The target is a KTSC domain-containing protein.

Target sequence: MNMIPVRSSAICAIGYDSLTRRMQINFHDSGTYTFCRVPQRIFDGFLSASSKGTYYNRYIRDRYHC

Starting minibinder: SREDDGLLHALDDVAWAHEKDAGALPRVLRLARTVMEKAPDVRLYVAEILADFVRDAGASREDRLRVVEVLSRYVGREPYTEEVLR

Backbone model:
Amino acid sequence: MNMIPVRSSAICAIGYDSLTRRMQINFHDSGTYTFCRVPQRIFDGFLSASSKGTYYNRYIRDRYHC
Amino acid sequence: SREDDGLLHALDDVAWAHEKDAGALPRVLRLARTVMEKAPDVRLYVAEILADFVRDAGASREDRLRVVEVLSRYVGREPYTEEVLR
């Protein structure tokens, strides 16, 4: 999938595949993690969030496990 | 806007809390209409929430047709009609 670099202290890049609803997050210190069944609204909100780390903790971290 | 995003996430949280309860559909729809009226910019995201909700809750065909009817008033039929009725 196409990874988009982001400005964040914790996150290097994020990517999303709308056909499969799979999302990847590349963390600076721990590498790339894949999330499943991610709605488009969650990725769009993540990409536009002023704090990627805050958005991740609030809407992603405990959801969308493959 | 941040206020519109707040309304969207409030709806999403309610739908998530009731994801196995098709009986909650009237409440979820009432909130969804309010969000679509107040925040036109997030209407397609509301449609996604409703499609996910009816799928996850196992809603009846009658309930799914009601969702399509409500959505058609705000976003037209094409973006989510097939998904809602699947």

All structures and binding outcomes here come from a computational model that assesses predicted interfaces, and none is measured.

Q: With H to N at position 9, how does the binder hold the target compared with the starting sequence, our first working design?

A: It is predicted to bind far more weakly. H9, in the binder's first helix, rests against target Y55 and Y59, whereas the variant cannot be placed reliably. Asparagine is polar too, but probably cannot replace a flat ring against these tyrosines.

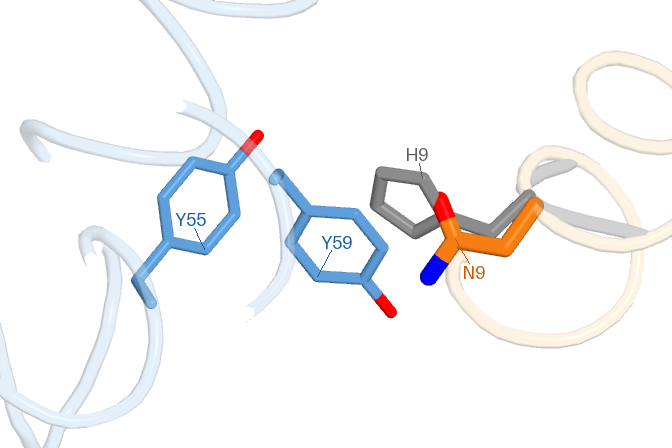
H to N at position 9, overlaid on the earlier pose, with the old side chain gray, the new one orange and target Y55 and Y59 blue. Throughout, dashed lines are the polar contacts of just the one model drawn; some don't hold up in repeat predictions, and the text doesn't count them.

Q: What happens to binding when the binder carries W to E at position 16?

A: Predicted binding deteriorates sharply. W16, also in helix 1, lies against target R63 and Y64. Glutamate could in principle pair with the arginine, yet no dependable complex emerges, suggesting that charge cannot substitute for the broad indole surface.

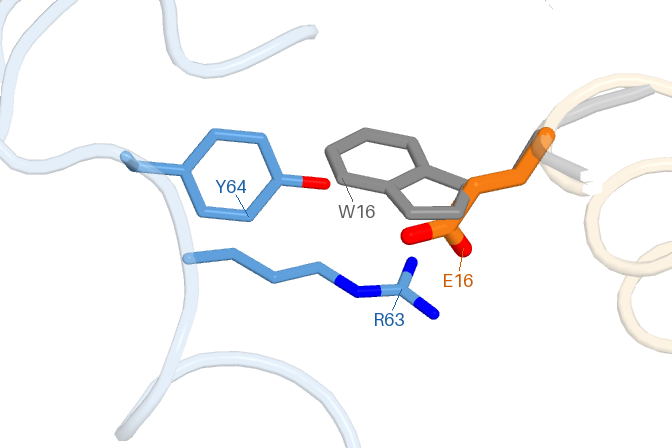
W to E at position 16, overlaid on the earlier pose, beside target R63 and Y64.

Q: Does D to N at position 52 favour binding or disfavour it?

A: It disfavours it, by prediction. D52, in the binder's third helix, forms salt bridges with target R21 and R41. The variant's placement is uncertain, but asparagine is nearly the same shape, so the missing negative charge is the likely cause.

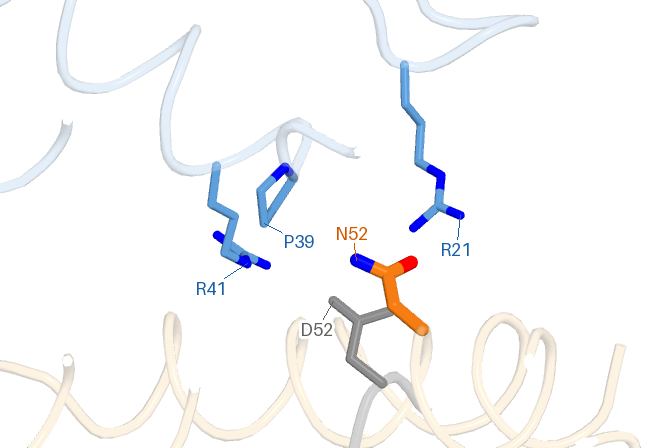
D to N at position 52, with target R21, P39 and R41.

Q: How does a variant with W to V at position 16 compare with the working design?

A: It is expected to bind much more weakly, and its position on the target is unresolved. Valine is hydrophobic but probably too small to cover target R63 and Y64 as tryptophan does. Together with the glutamate round, this points to a need for a large ring.

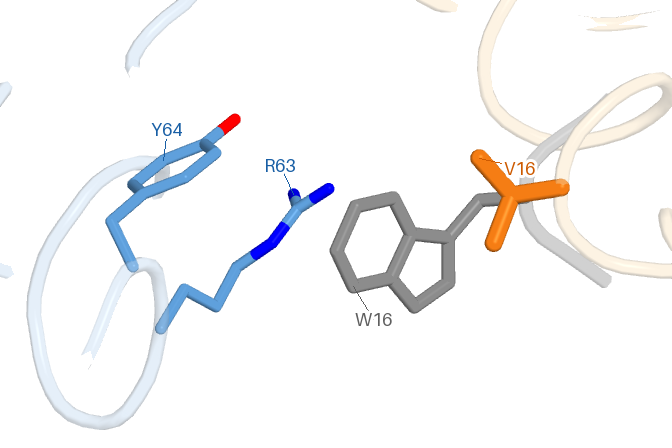
W to V at position 16, with target R63 and Y64.

Q: What becomes of binding with Y to Q at position 45?

A: It falls steeply in the model. Binder Y45, in helix 3, sits against target R41 and D44 and hydrogen bonds to the latter. Glutamine gives no convincing arrangement; it can form hydrogen bonds, but presumably lacks the reach and flat face of tyrosine.

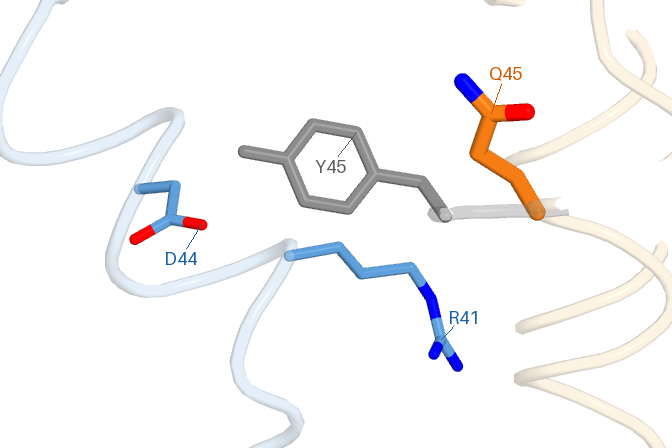
Y to Q at position 45, with target R41 and D44.

Q: Is binding favoured or disfavoured by D to A at position 52?

A: The prediction strongly disfavours it and offers no settled complex. Alanine cannot make aspartate's salt bridges to target R21 and R41. The loss is larger than with asparagine, perhaps because even a polar group is now missing beside these arginines.

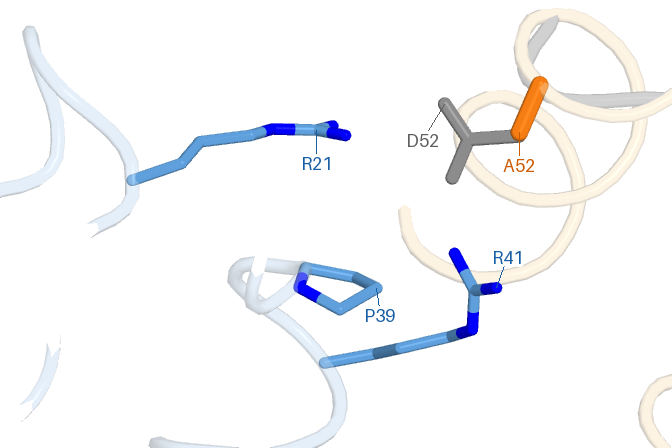
D to A at position 52, overlaid on the earlier pose, near target R21, P39 and R41.

Q: How tightly does a variant with I to Q at position 49 bind, relative to the working design?

A: Far less tightly, as computed. Binder I49, in helix 3, presses against target R41, while the variant's contacts cannot be established. Arginine has a hydrocarbon stretch that a compact nonpolar neighbour may support better than a flexible amide can.

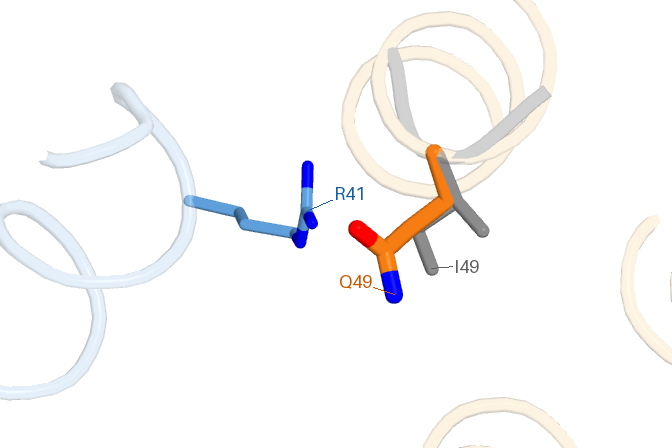
I to Q at position 49, overlaid on the earlier pose, beside target R41.

Q: What happens when the binder carries D to E at position 12?

A: Modelled binding deteriorates greatly. D12, in helix 1, lies against target R41 and forms a salt bridge with it. Glutamate keeps the charge, yet the variant finds no trustworthy fit, so its extra methylene may put the carboxylate out of position.

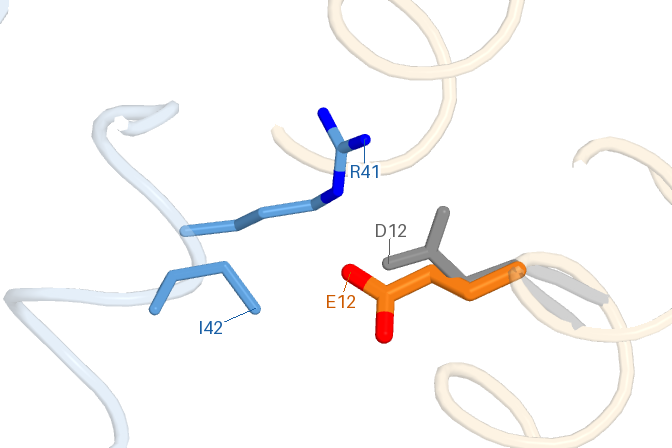
D to E at position 12, overlaid on the earlier pose, near target R41 and I42.

Q: Does E to N at position 78 help binding or hinder it?

A: It is predicted to help, and N78 joins the working design. This position lies in a binder loop, where neither side chain keeps a steady hold on the target. The change removes a negative charge, but the contacts do not explain the gain.

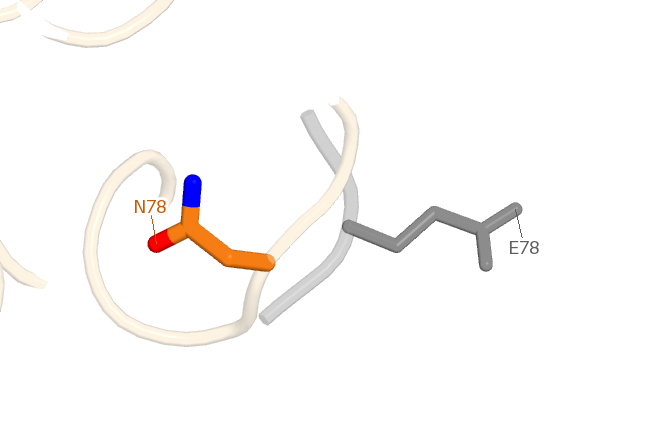
E to N at position 78, with no target residue near enough to draw.

Q: How does I to A at position 49 compare with the working design, which now carries N78?

A: Predicted binding is much weaker, with no clear docking arrangement. Alanine removes most of the side chain that meets target R41. Since glutamine also fares badly, the position appears to need both bulk and nonpolar character.

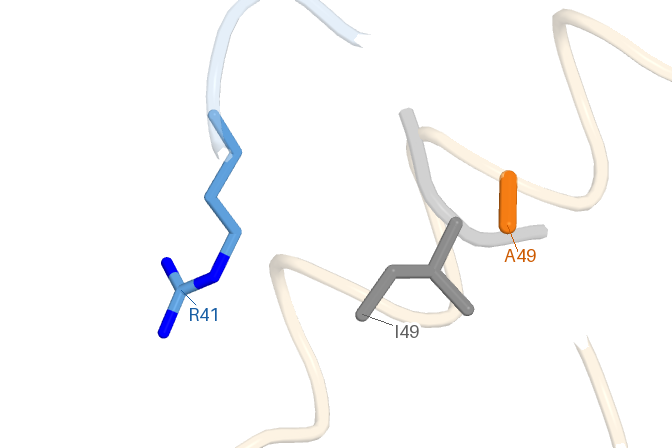
I to A at position 49, with target R41.

Q: What does D to W at position 5 do to binding?

A: Computed binding improves greatly, and W5 is carried forward alongside N78. Aspartate at this early position in helix 1 has no lasting target contact, whereas tryptophan settles against D44 and G45 on a target helix. Glycine has no side chain, which plausibly lets a broad ring lie close, and removing an acid near target D44 may also help. Binder H9 gains a hydrogen bond to target Y55 as well.

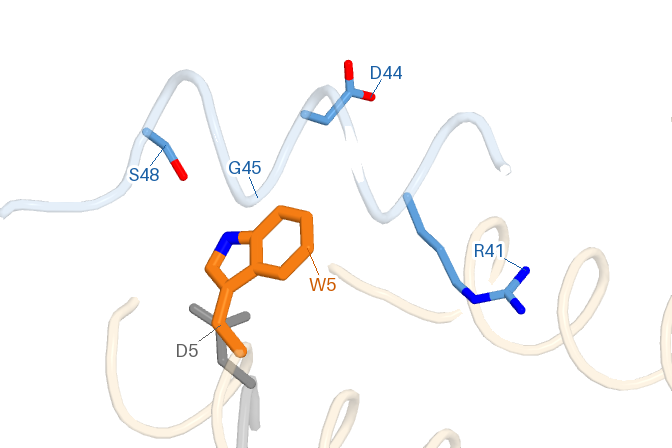
D to W at position 5, with target R41, D44, G45 and S48.

Q: Does Y to D at position 45 favour binding or disfavour it?

A: It heavily disfavours it in the model, which cannot seat the variant with certainty. Aspartate gives up the ring that meets target R41 and D44, and may repel D44, to which tyrosine hydrogen bonds. As with glutamine, a smaller polar group seems a poor substitute.

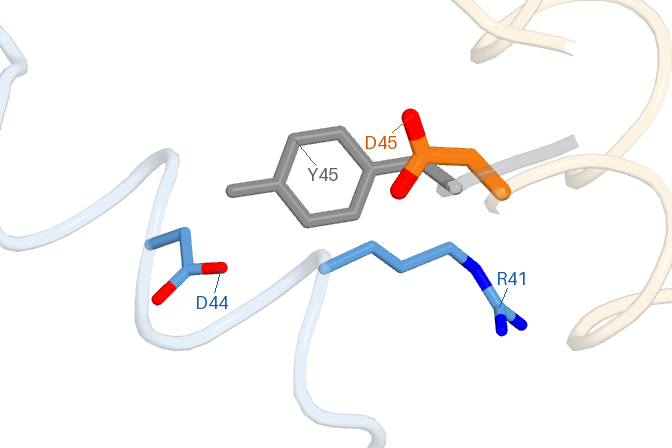
Y to D at position 45, with target R41 and D44.

Q: How does a variant with D to W at position 52 bind compared with the working design?

A: Far more weakly, by prediction. In place of aspartate's salt bridges to target R21 and R41, tryptophan only grazes R41. Binder E48 also loses its salt bridge to target R21, and binder H9 its hydrogen bond to target Y55. Like asparagine and alanine, tryptophan lacks the charge this site seems to need, and its bulk may disturb the wider fit.

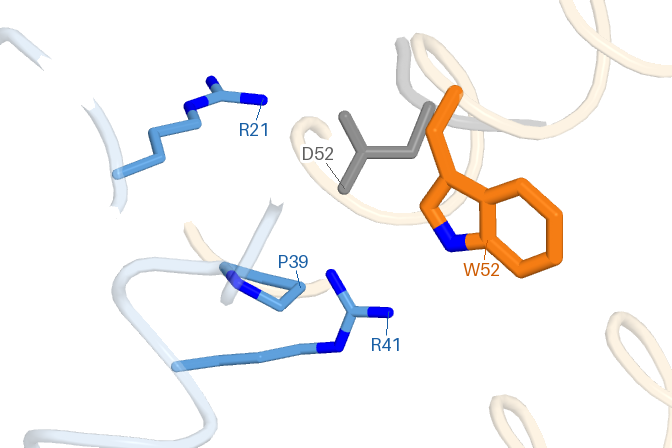
D to W at position 52, with target R21, P39 and R41.

Q: What happens to binding with D to W at position 12?

A: It is expected to drop sharply. Tryptophan still rests against target R41, but aspartate's salt bridge is gone. Taken with the glutamate round, this suggests that both a negative charge and a short side chain matter here.

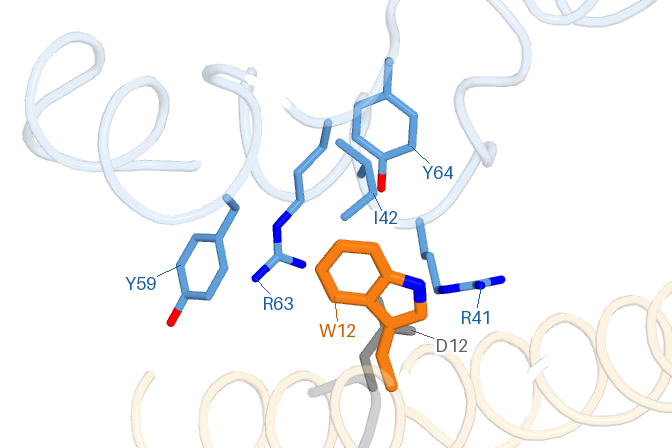
D to W at position 12, with target R41, I42, Y59, R63 and Y64.

Q: Does L to F at position 8 work for binding or against it?

A: Strongly against it, as modelled. Binder L8, in helix 1, only brushes target R41, and the variant has no well-defined placement. So light a contact does not explain the loss, though a larger, rigid ring might crowd its neighbours.

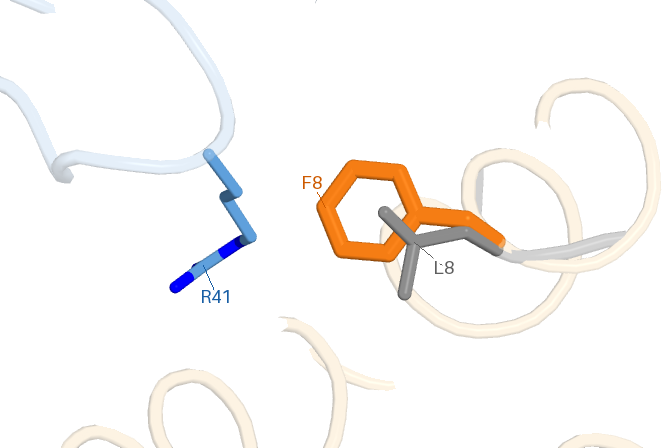
L to F at position 8, overlaid on the earlier pose, beside target R41.

Q: With W to A at position 5, how does binding compare with that of the working design?

A: It is predicted to be far weaker, and the bound arrangement becomes uncertain. A methyl group presumably cannot span target D44 and G45 as the indole does. Alanine is uncharged too, so tryptophan's advantage over aspartate probably owes much to the ring itself.

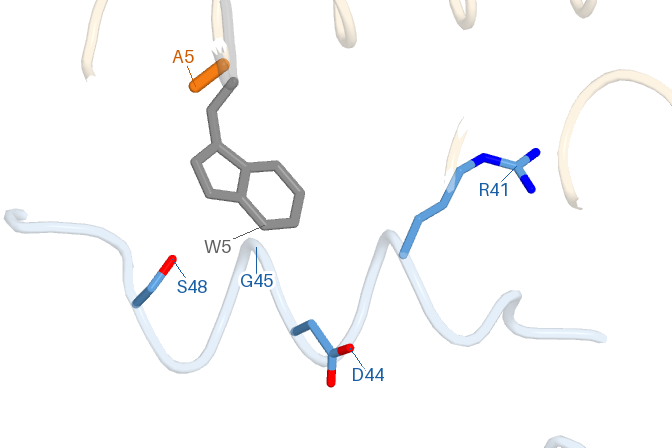
W to A at position 5, overlaid on the earlier pose, near target R41, D44, G45 and S48.

The best design overall carries D to W at position 5 and E to N at position 78. It is predicted to bind far better than the start, with a confidently modelled interface.

Final sequence: SREDWGLLHALDDVAWAHEKDAGALPRVLRLARTVMEKAPDVRLYVAEILADFVRDAGASREDRLRVVEVLSRYVGRNPYTEEVLR

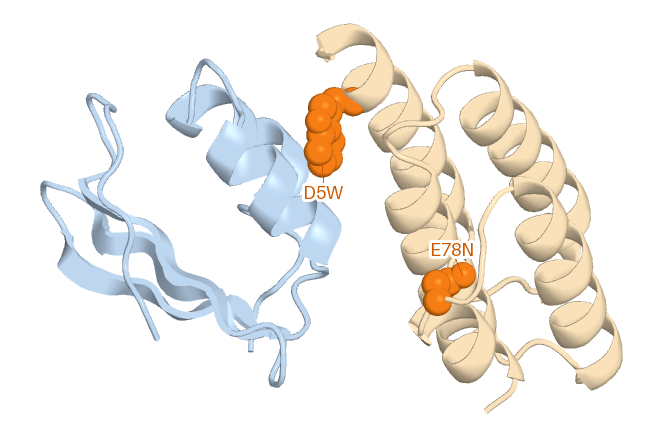
The whole final complex, with the target pale blue, the binder pale orange and the side chains that differ from the start as orange spheres.

The predictions favour a binder that surrounds target R41 from helices 1 and 3. Aspartate suits binder position 12, which pairs with R41, and position 52, which also reaches target R21. Binder Y45 and I49 add aromatic and aliphatic surface against R41. Binder E48 pairs with the same arginines and hydrogen bonds to the target backbone at Q40 and R41, while binder D13 pairs with target R58 and R63, though no round tests either acid.

Around this centre, the model favours rings on helix 1: W5 against target D44 and G45, H9 against target Y55 and Y59, and W16 against target R63. It also prefers asparagine to glutamate at binder position 78, for no evident reason. The changes to avoid in the binder are neutralising D12 or D52, lengthening D12, trading the interface rings for smaller side chains, making I49 small or polar, and enlarging L8 to phenylalanine.